Minibinder variants against the head-tail adaptor

The target is the head-tail adaptor: MKKMNQTYNDGILEFREKRVKYDKYHTVIGTFSYMVFKSWYRKLGITSEEQYRSMQVDTMVVMRVAIPRMKYLEPSMKVEIDGKEYGISRIYENYSKNEIELSLYEVHI

The starting minibinder is: QSEMEAEVMRLIRKFYARLMEVAKKGGDLKAFAEKFMKEKIKDPKLLEMFEKTLEENRKELEDLEEAQ

Structure prediction before any mutation:
Amino acid sequence: MKKMNQTYNDGILEFREKRVKYDKYHTVIGTFSYMVFKSWYRKLGITSEEQYRSMQVDTMVVMRVAIPRMKYLEPSMKVEIDGKEYGISRIYENYSKNEIELSLYEVHI
Amino acid sequence: QSEMEAEVMRLIRKFYARLMEVAKKGGDLKAFAEKFMKEKIKDPKLLEMFEKTLEENRKELEDLEEAQ
Repeated sequence: MKKMNQTYNDGILEFREKRVKYDKYHTVIGTFSYMVFKSWYRKLGITSEEQYRSMQVDTMVVMRVAIPRMKYLEPSMKVEIDGKEYGISRIYENYSKNEIELSLYEVHI
Repeated sequence: QSEMEAEVMRLIRKFYARLMEVAKKGGDLKAFAEKFMKEKIKDPKLLEMFEKTLEENRKELEDLEEAQ
């Protein structure tokens, strides 16, 4: 099997999904968060283009990462790195490198 | 990523979507989980990976069950 040309040596991230929790009377009682998948990642630089784009949508991108290409990622998922939660502002499929690049923003209270 | 890992991710998302529906109706979450694994996951390796992911989510499942 061919070895991938890219390395993912900056750590592990978790994809997580949140759903609204209801009781049997259909009352919202909170949120439920669960891990969907773990992936190794490589950290990428934030380009001037990405910074400009993030300002236009009022979402501050603080980190970009690359992961091996995979299916079924949704922008509504959250990403957890070192116990800190990030939202996904952009998912870019880099077919030539067989990778996915994620632009991440901080989730604040 | 392997095709099997992508399939596990798809199954995990499907499982929790269905689980939330069962929880909303006040149903038996453990019984649903056992049925889902038995009926939807035939590949033993896929089942192993799925169960590992569920174990990492054990506290969340326990909290959900107690909220009923």

Every structure and binding effect described here is a computational prediction, not a measurement.

The first step is Ala67→Met in binder helix 3, where alanine only grazes target Lys21 and Ile29. The short version: much worse predicted binding. The variant has no reliable placement on the target, perhaps because a long side chain does not fit at this edge. Ala67 stays.

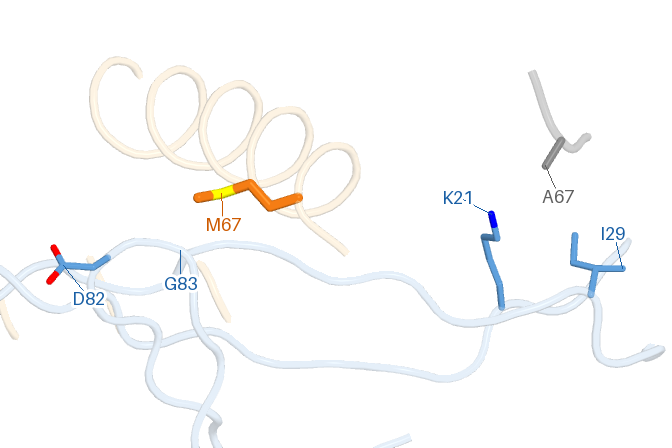
Ala67→Met laid onto the earlier pose, with the old side chain gray, the new one orange, and target residues including Lys21 and Ile29 blue. Throughout, dashed lines are the polar contacts of just the one model drawn; only those that persist from model to model count as bonds in the text.

Asn57→Gly removes a helix 3 side chain that rests against target Tyr34 and Met35 and hydrogen-bonds to the Met35 backbone. The predicted binding verdict: greatly worsened. No convincing complex forms. Glycine gives up the side-chain bond to the target strand and also tends to loosen a helix, and either could explain the loss.

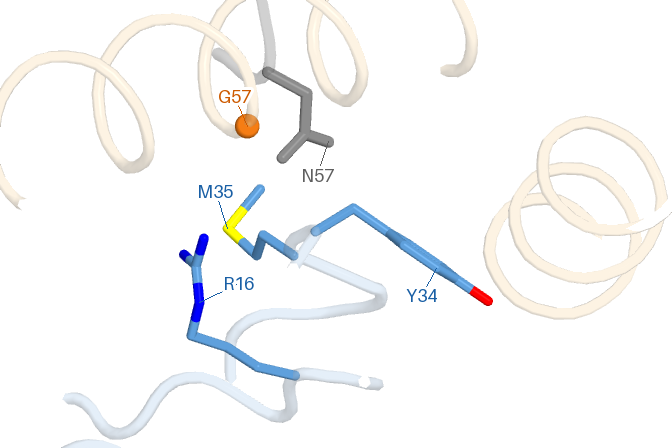
Asn57→Gly laid onto the earlier pose, with target Arg16, Tyr34 and Met35.

Arg13→Glu reverses a charge in binder helix 1. The arginine contacts target Val36 and Met77 and forms salt bridges with Glu17 and Glu74. The substitution appears highly detrimental to predicted binding. The binder finds no dependable pose, probably because a negative charge now faces the two glutamates that arginine paired with.

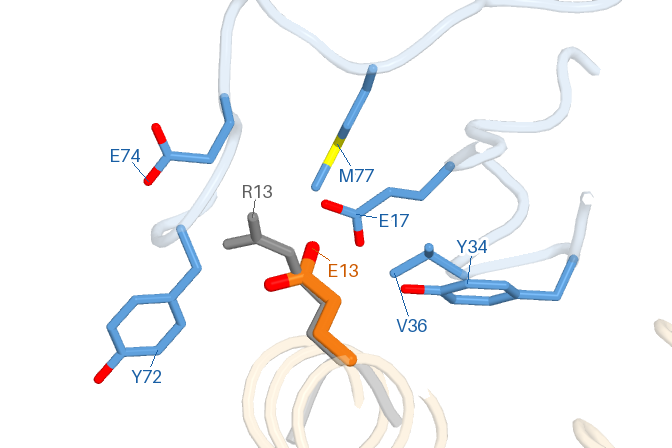
Arg13→Glu laid onto the earlier pose, with target Glu17, Val36, Glu74 and Met77.

Met20→Glu replaces a helix 1 methionine that lies against target Arg19, Lys21 and Phe32. In short, binding is expected to be better. Glutamate contacts target Arg19 and Val20, making a salt bridge with the former and a hydrogen bond to the backbone of the latter. These specific polar pairings plausibly suit the site better than methionine's packing does.

Elsewhere, binder Gln1 gains a hydrogen bond to the target Lys71 backbone, binder Ala67 and target Lys24 bond backbone to backbone, and binder Met9 trades target Leu73 for Met77. Binder Arg13 and Glu60 lose their packing against target Glu74 and Phe32, respectively. This variant becomes the best design so far, and Glu20 is carried forward.

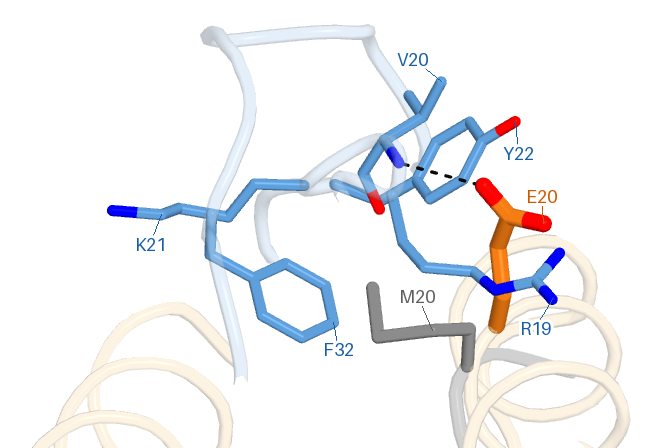
Met20→Glu with target Arg19, Val20, Lys21 and Phe32.

Glu60→Trp changes a helix 3 residue that now only brushes target Phe32 and Ser33. The verdict on computed binding: much worsened. Tryptophan packs against both residues and hydrogen-bonds to the Ser33 backbone, while binder Glu56 no longer sits near the like charge of target Glu14. These changes look favorable and do not explain the result. Glu60 stays.

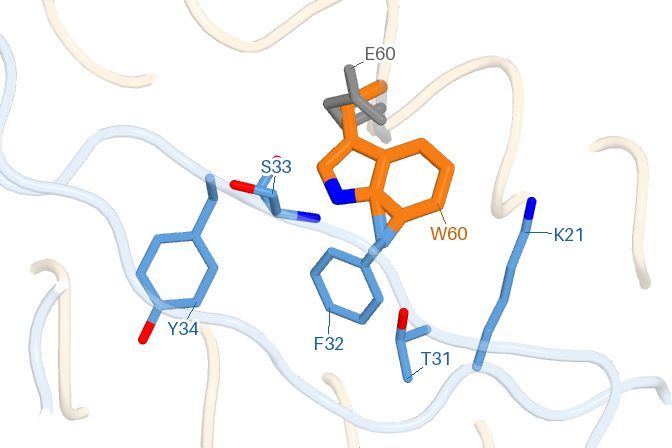
Glu60→Trp with target Phe32, Ser33 and Tyr34.

Gly26→Tyr puts a ring into a binder loop, where glycine makes only glancing contact with target His26. This appears very harmful to predicted binding. The variant has no well-defined pose. Glycine allows backbone angles that other residues resist, so the loop may need it to turn properly.

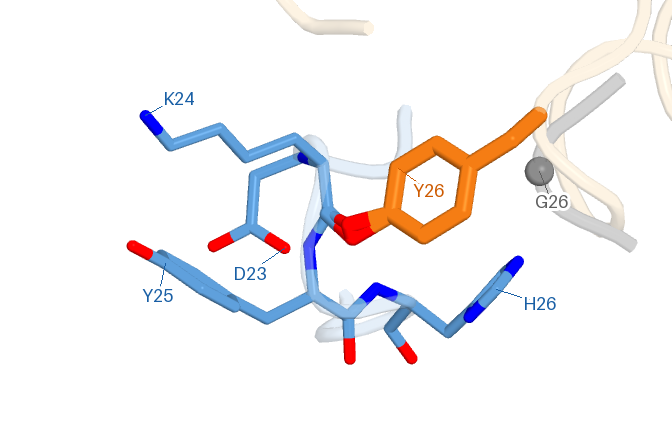
Gly26→Tyr with target Asp23, Lys24, Tyr25 and His26.

Tyr16→Val shrinks a helix 1 residue whose ring sits against target Phe32 and Tyr34. The short version: far worse modelled binding. The binder adopts a different pose, with valine against target Lys18 and Thr31. A short, branched side chain probably cannot span the two aromatic residues that help locate this helix.

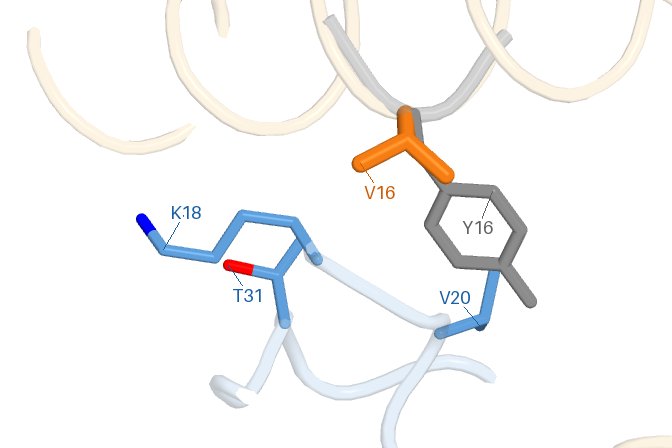
Tyr16→Val with the old binder laid onto the new pose, beside target Lys18, Val20 and Thr31.

Asn57→Glu puts an acid in place of the binder amide that contacts target Tyr34 and Met35 and bonds to the latter's backbone. The predicted verdict: binding sharply worsened. No trustworthy pose emerges. Glutamate is longer and its charged side chain cannot donate a hydrogen bond, which suggests that polarity alone is not enough here.

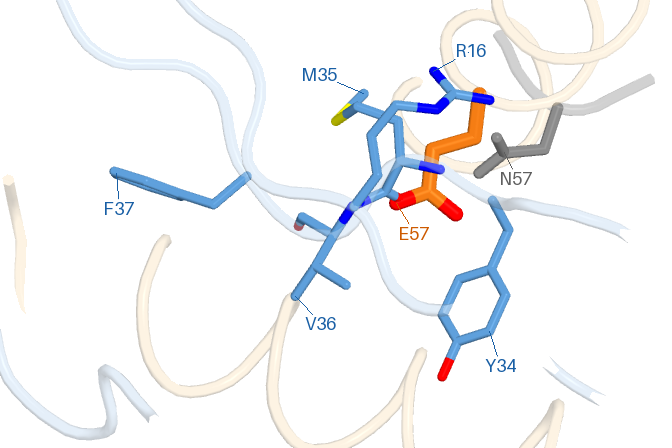
Asn57→Glu laid onto the earlier pose, with target Tyr34, Met35 and Val36.

Glu20→Leu exchanges the binder glutamate, paired with target Arg19 and the Val20 backbone, for a hydrophobic residue. It appears strongly detrimental to modelled binding. The complex is no longer placed with confidence. Losing both polar links probably matters, but methionine holds a pose without them, so leucine's branched shape may also fit poorly.

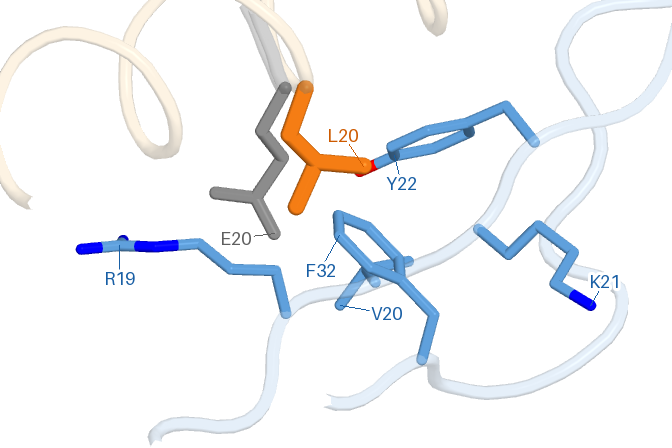
Glu20→Leu laid onto the earlier pose, with target Arg19, Val20 and Phe32.

Lys24→Leu alters the end of binder helix 1, where lysine leans on target Tyr22. In brief, binding is predicted to be much worse. Leucine keeps that contact and its backbone hydrogen-bonds to target His26, while binder Glu20 also reaches Tyr22. At the other end of the helix, binder Gln1 loses target Phe37, Met70 and its bond to the Lys71 backbone. The helix may shift a little, though the local contacts do not account for so large a drop.

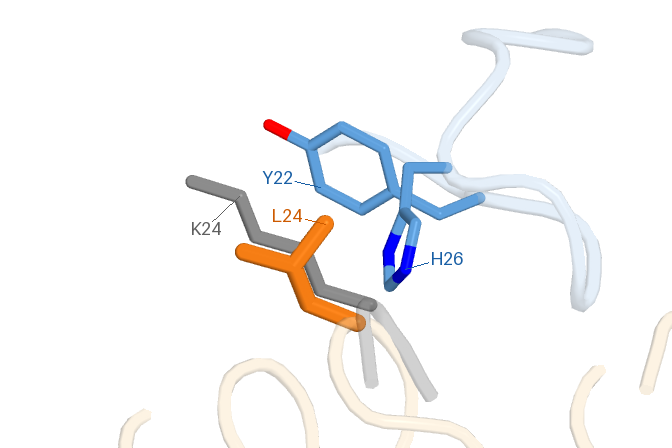
Lys24→Leu with target Tyr22 and His26.

Glu5→Asp shortens an acidic helix 1 side chain that touches target Phe37. The computed binding verdict: about steady. Aspartate still touches Phe37, although binder Gln1 loses that residue and its bond to the target Lys71 backbone. Either length seems adequate here, and the best design so far keeps Glu5.

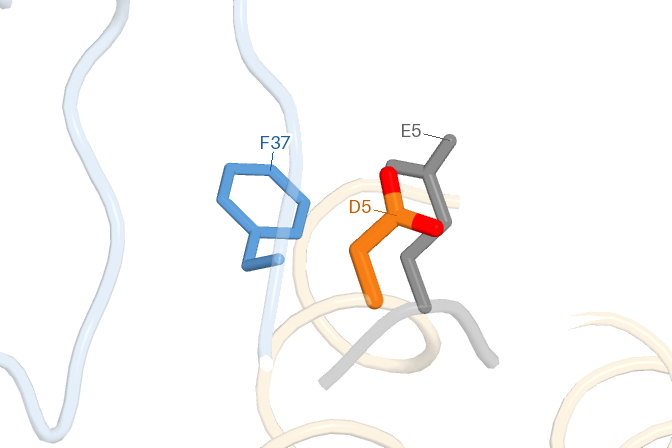
Glu5→Asp with target Phe37.

Ile12→Leu moves the branch point of a helix 1 side chain resting on target Tyr34. The substitution appears detrimental to predicted binding. Leucine contacts target Val36 instead, and binder Tyr16 gains Val36 while losing Phe32. Binder Ala6 and Met9 pick up target Lys71 and Leu73, respectively, and binder Gln1 loses its links to Phe37 and Lys71. Isoleucine's shape may better preserve the packing around the target's aromatic pair.

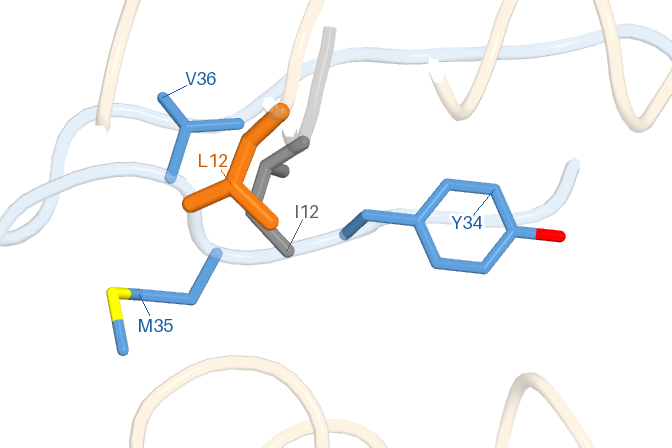
Ile12→Leu with target Tyr34, Met35 and Val36.

Asn57→Leu swaps the binder asparagine beside target Tyr34 and Met35 for a nonpolar residue of similar size. The short version: binding is predicted to be far weaker. The variant has no reliable pose. Since glycine, glutamate and leucine all fare alike, the amide's hydrogen bond to the Met35 backbone is the probable requirement.

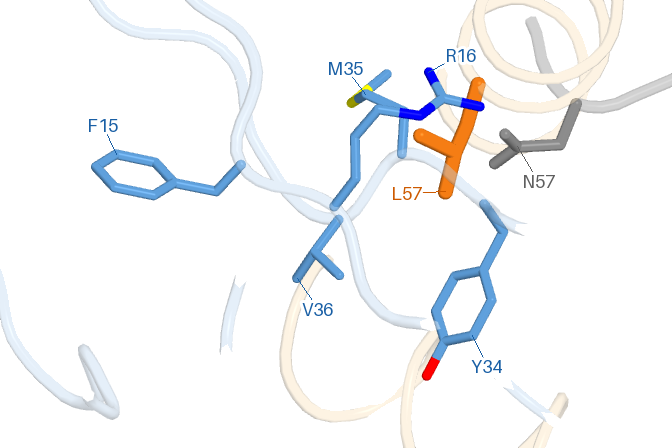
Asn57→Leu laid onto the earlier pose, with target Arg16, Tyr34 and Met35.

Gly26→Leu adds an aliphatic side chain at the binder loop position that skims target His26. The predicted binding verdict: greatly worsened. As with tyrosine, no convincing complex results. The loop may need glycine's flexibility or may simply lack room for a bulky residue.

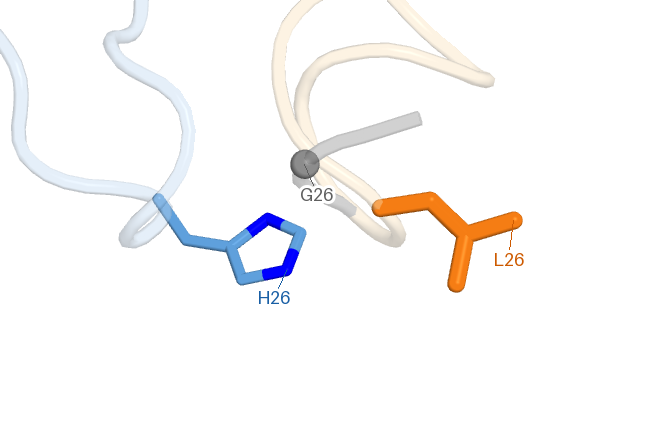
Gly26→Leu with target His26.

Leu64→Met changes a helix 3 residue seated against target Lys21 and Phe32. It appears detrimental to computed binding. Methionine keeps only Phe32. Binder Met9 also trades target Met77 for Leu73, and binder Gln1 loses its links to Phe37 and Lys71. Leucine's branched end probably covers the space between Lys21 and Phe32 better than a flexible chain does.

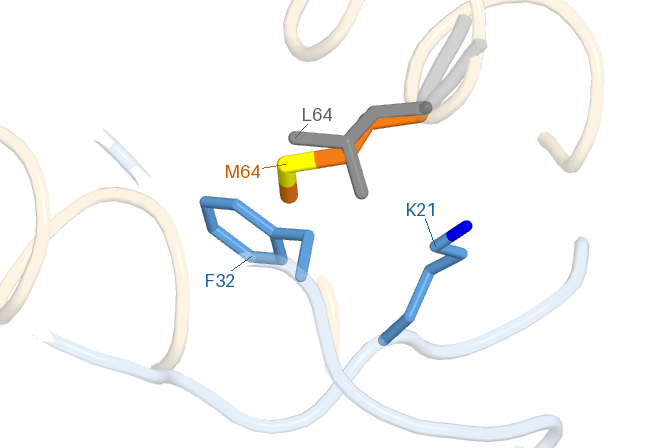
Leu64→Met with target Lys21 and Phe32.

Thr53→Phe enlarges a helix 3 residue that scarcely reaches target Met35 and Val36. In short, binding is expected to be much worse. The ring packs against both, and binder Glu56 is no longer close to the like charge of target Glu14. The contacts offer no explanation, but as at position 60, more contact does not ensure a better prediction.

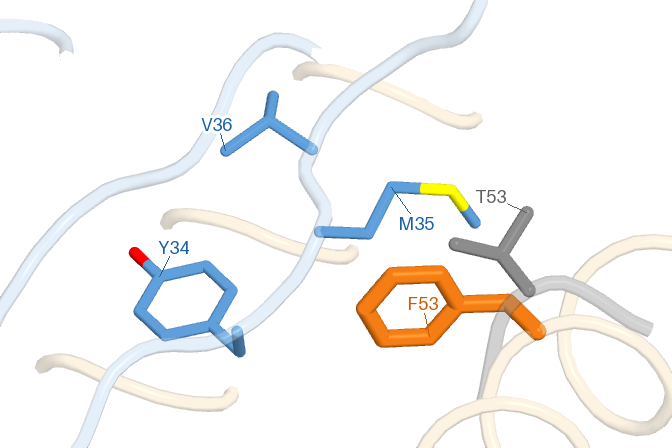
Thr53→Phe with target Tyr34, Met35 and Val36.

Tyr16→Phe removes the hydroxyl from the binder ring lying against target Phe32 and Tyr34. The predicted binding verdict: improved. Phenylalanine keeps both contacts, although binder Gln1 loses target Phe37 and binder Met9 loses target Met77. Taken with the valine result, this suggests that the ring does the work, and that the hydroxyl may be costly to bury. The variant becomes the best design so far, carrying Phe16 along with Glu20.

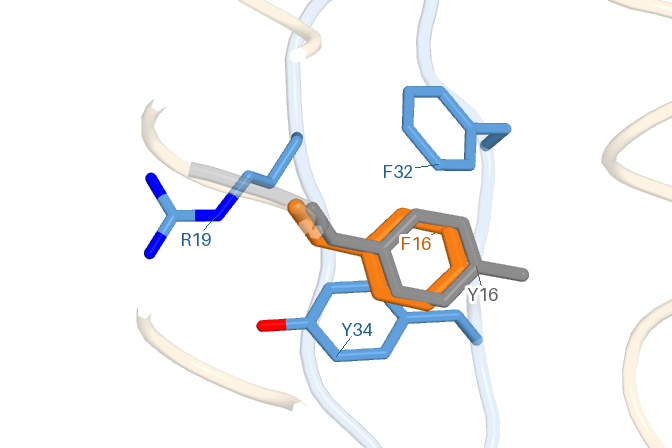
Tyr16→Phe with target Arg19, Phe32 and Tyr34.

Lys24→Glu reverses the charge of the binder lysine that rests on target Tyr22. The substitution appears detrimental to predicted binding. Glutamate makes no lasting contact with the target. Binder Ala23 also loses Tyr22, binder Glu20 loses its bond to the target Val20 backbone, and binder Arg13 no longer packs against target Glu17. Since leucine also fares poorly, lysine's long chain and positive tip may together suit the tyrosine ring, or help steady the helix one turn from Glu20. Lys24 stays.

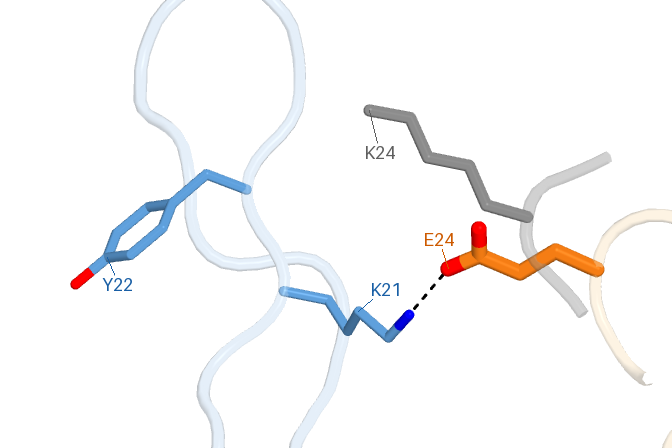
Lys24→Glu with target Lys21 and Tyr22.

The best design overall combines Met20→Glu and Tyr16→Phe. It is predicted to bind far better than the starting design, and its interface is modelled with confidence.

Its sequence is: QSEMEAEVMRLIRKFFARLEEVAKKGGDLKAFAEKFMKEKIKDPKLLEMFEKTLEENRKELEDLEEAQ

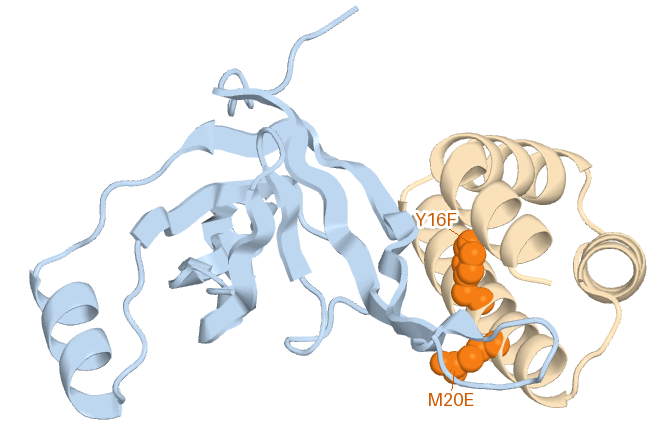
The whole final complex, with the target pale blue, the binder pale orange, and the substituted side chains Phe16 and Glu20 as orange spheres.

The predictions favor a binder that lays two helices along the target's strands and neighboring loops, combining hydrophobic packing with a few precise polar pairings. On helix 1, they favor an aromatic ring at position 16, preferably phenylalanine, against target Phe32 and Tyr34, with isoleucine beside it at 12. Complementary charges flank this patch: arginine at 13 for target Glu17 and Glu74, and glutamate at 20 for target Arg19 and the Val20 backbone. Lysine is preferred at 24, against target Tyr22, while either acid serves at 5, against target Phe37. On helix 3, they favor asparagine at 57 for the target Met35 backbone and leucine at 64 for target Lys21 and Phe32.

The modelled interface also includes binder Met9 against target Val36, Phe37, Met70 and Tyr72, and salt bridges from binder Glu3 and Glu56 to target Lys71 and Lys38, respectively, though these positions are untested. The predictions argue against reversing the charge at 13 or 24, putting leucine at 20 or 24, and giving up the ring at 16 or the amide at 57. They also disfavor large hydrophobic replacements for binder Gly26, Thr53, Glu60 and Ala67, where light contact with the target does not signal a gap worth filling.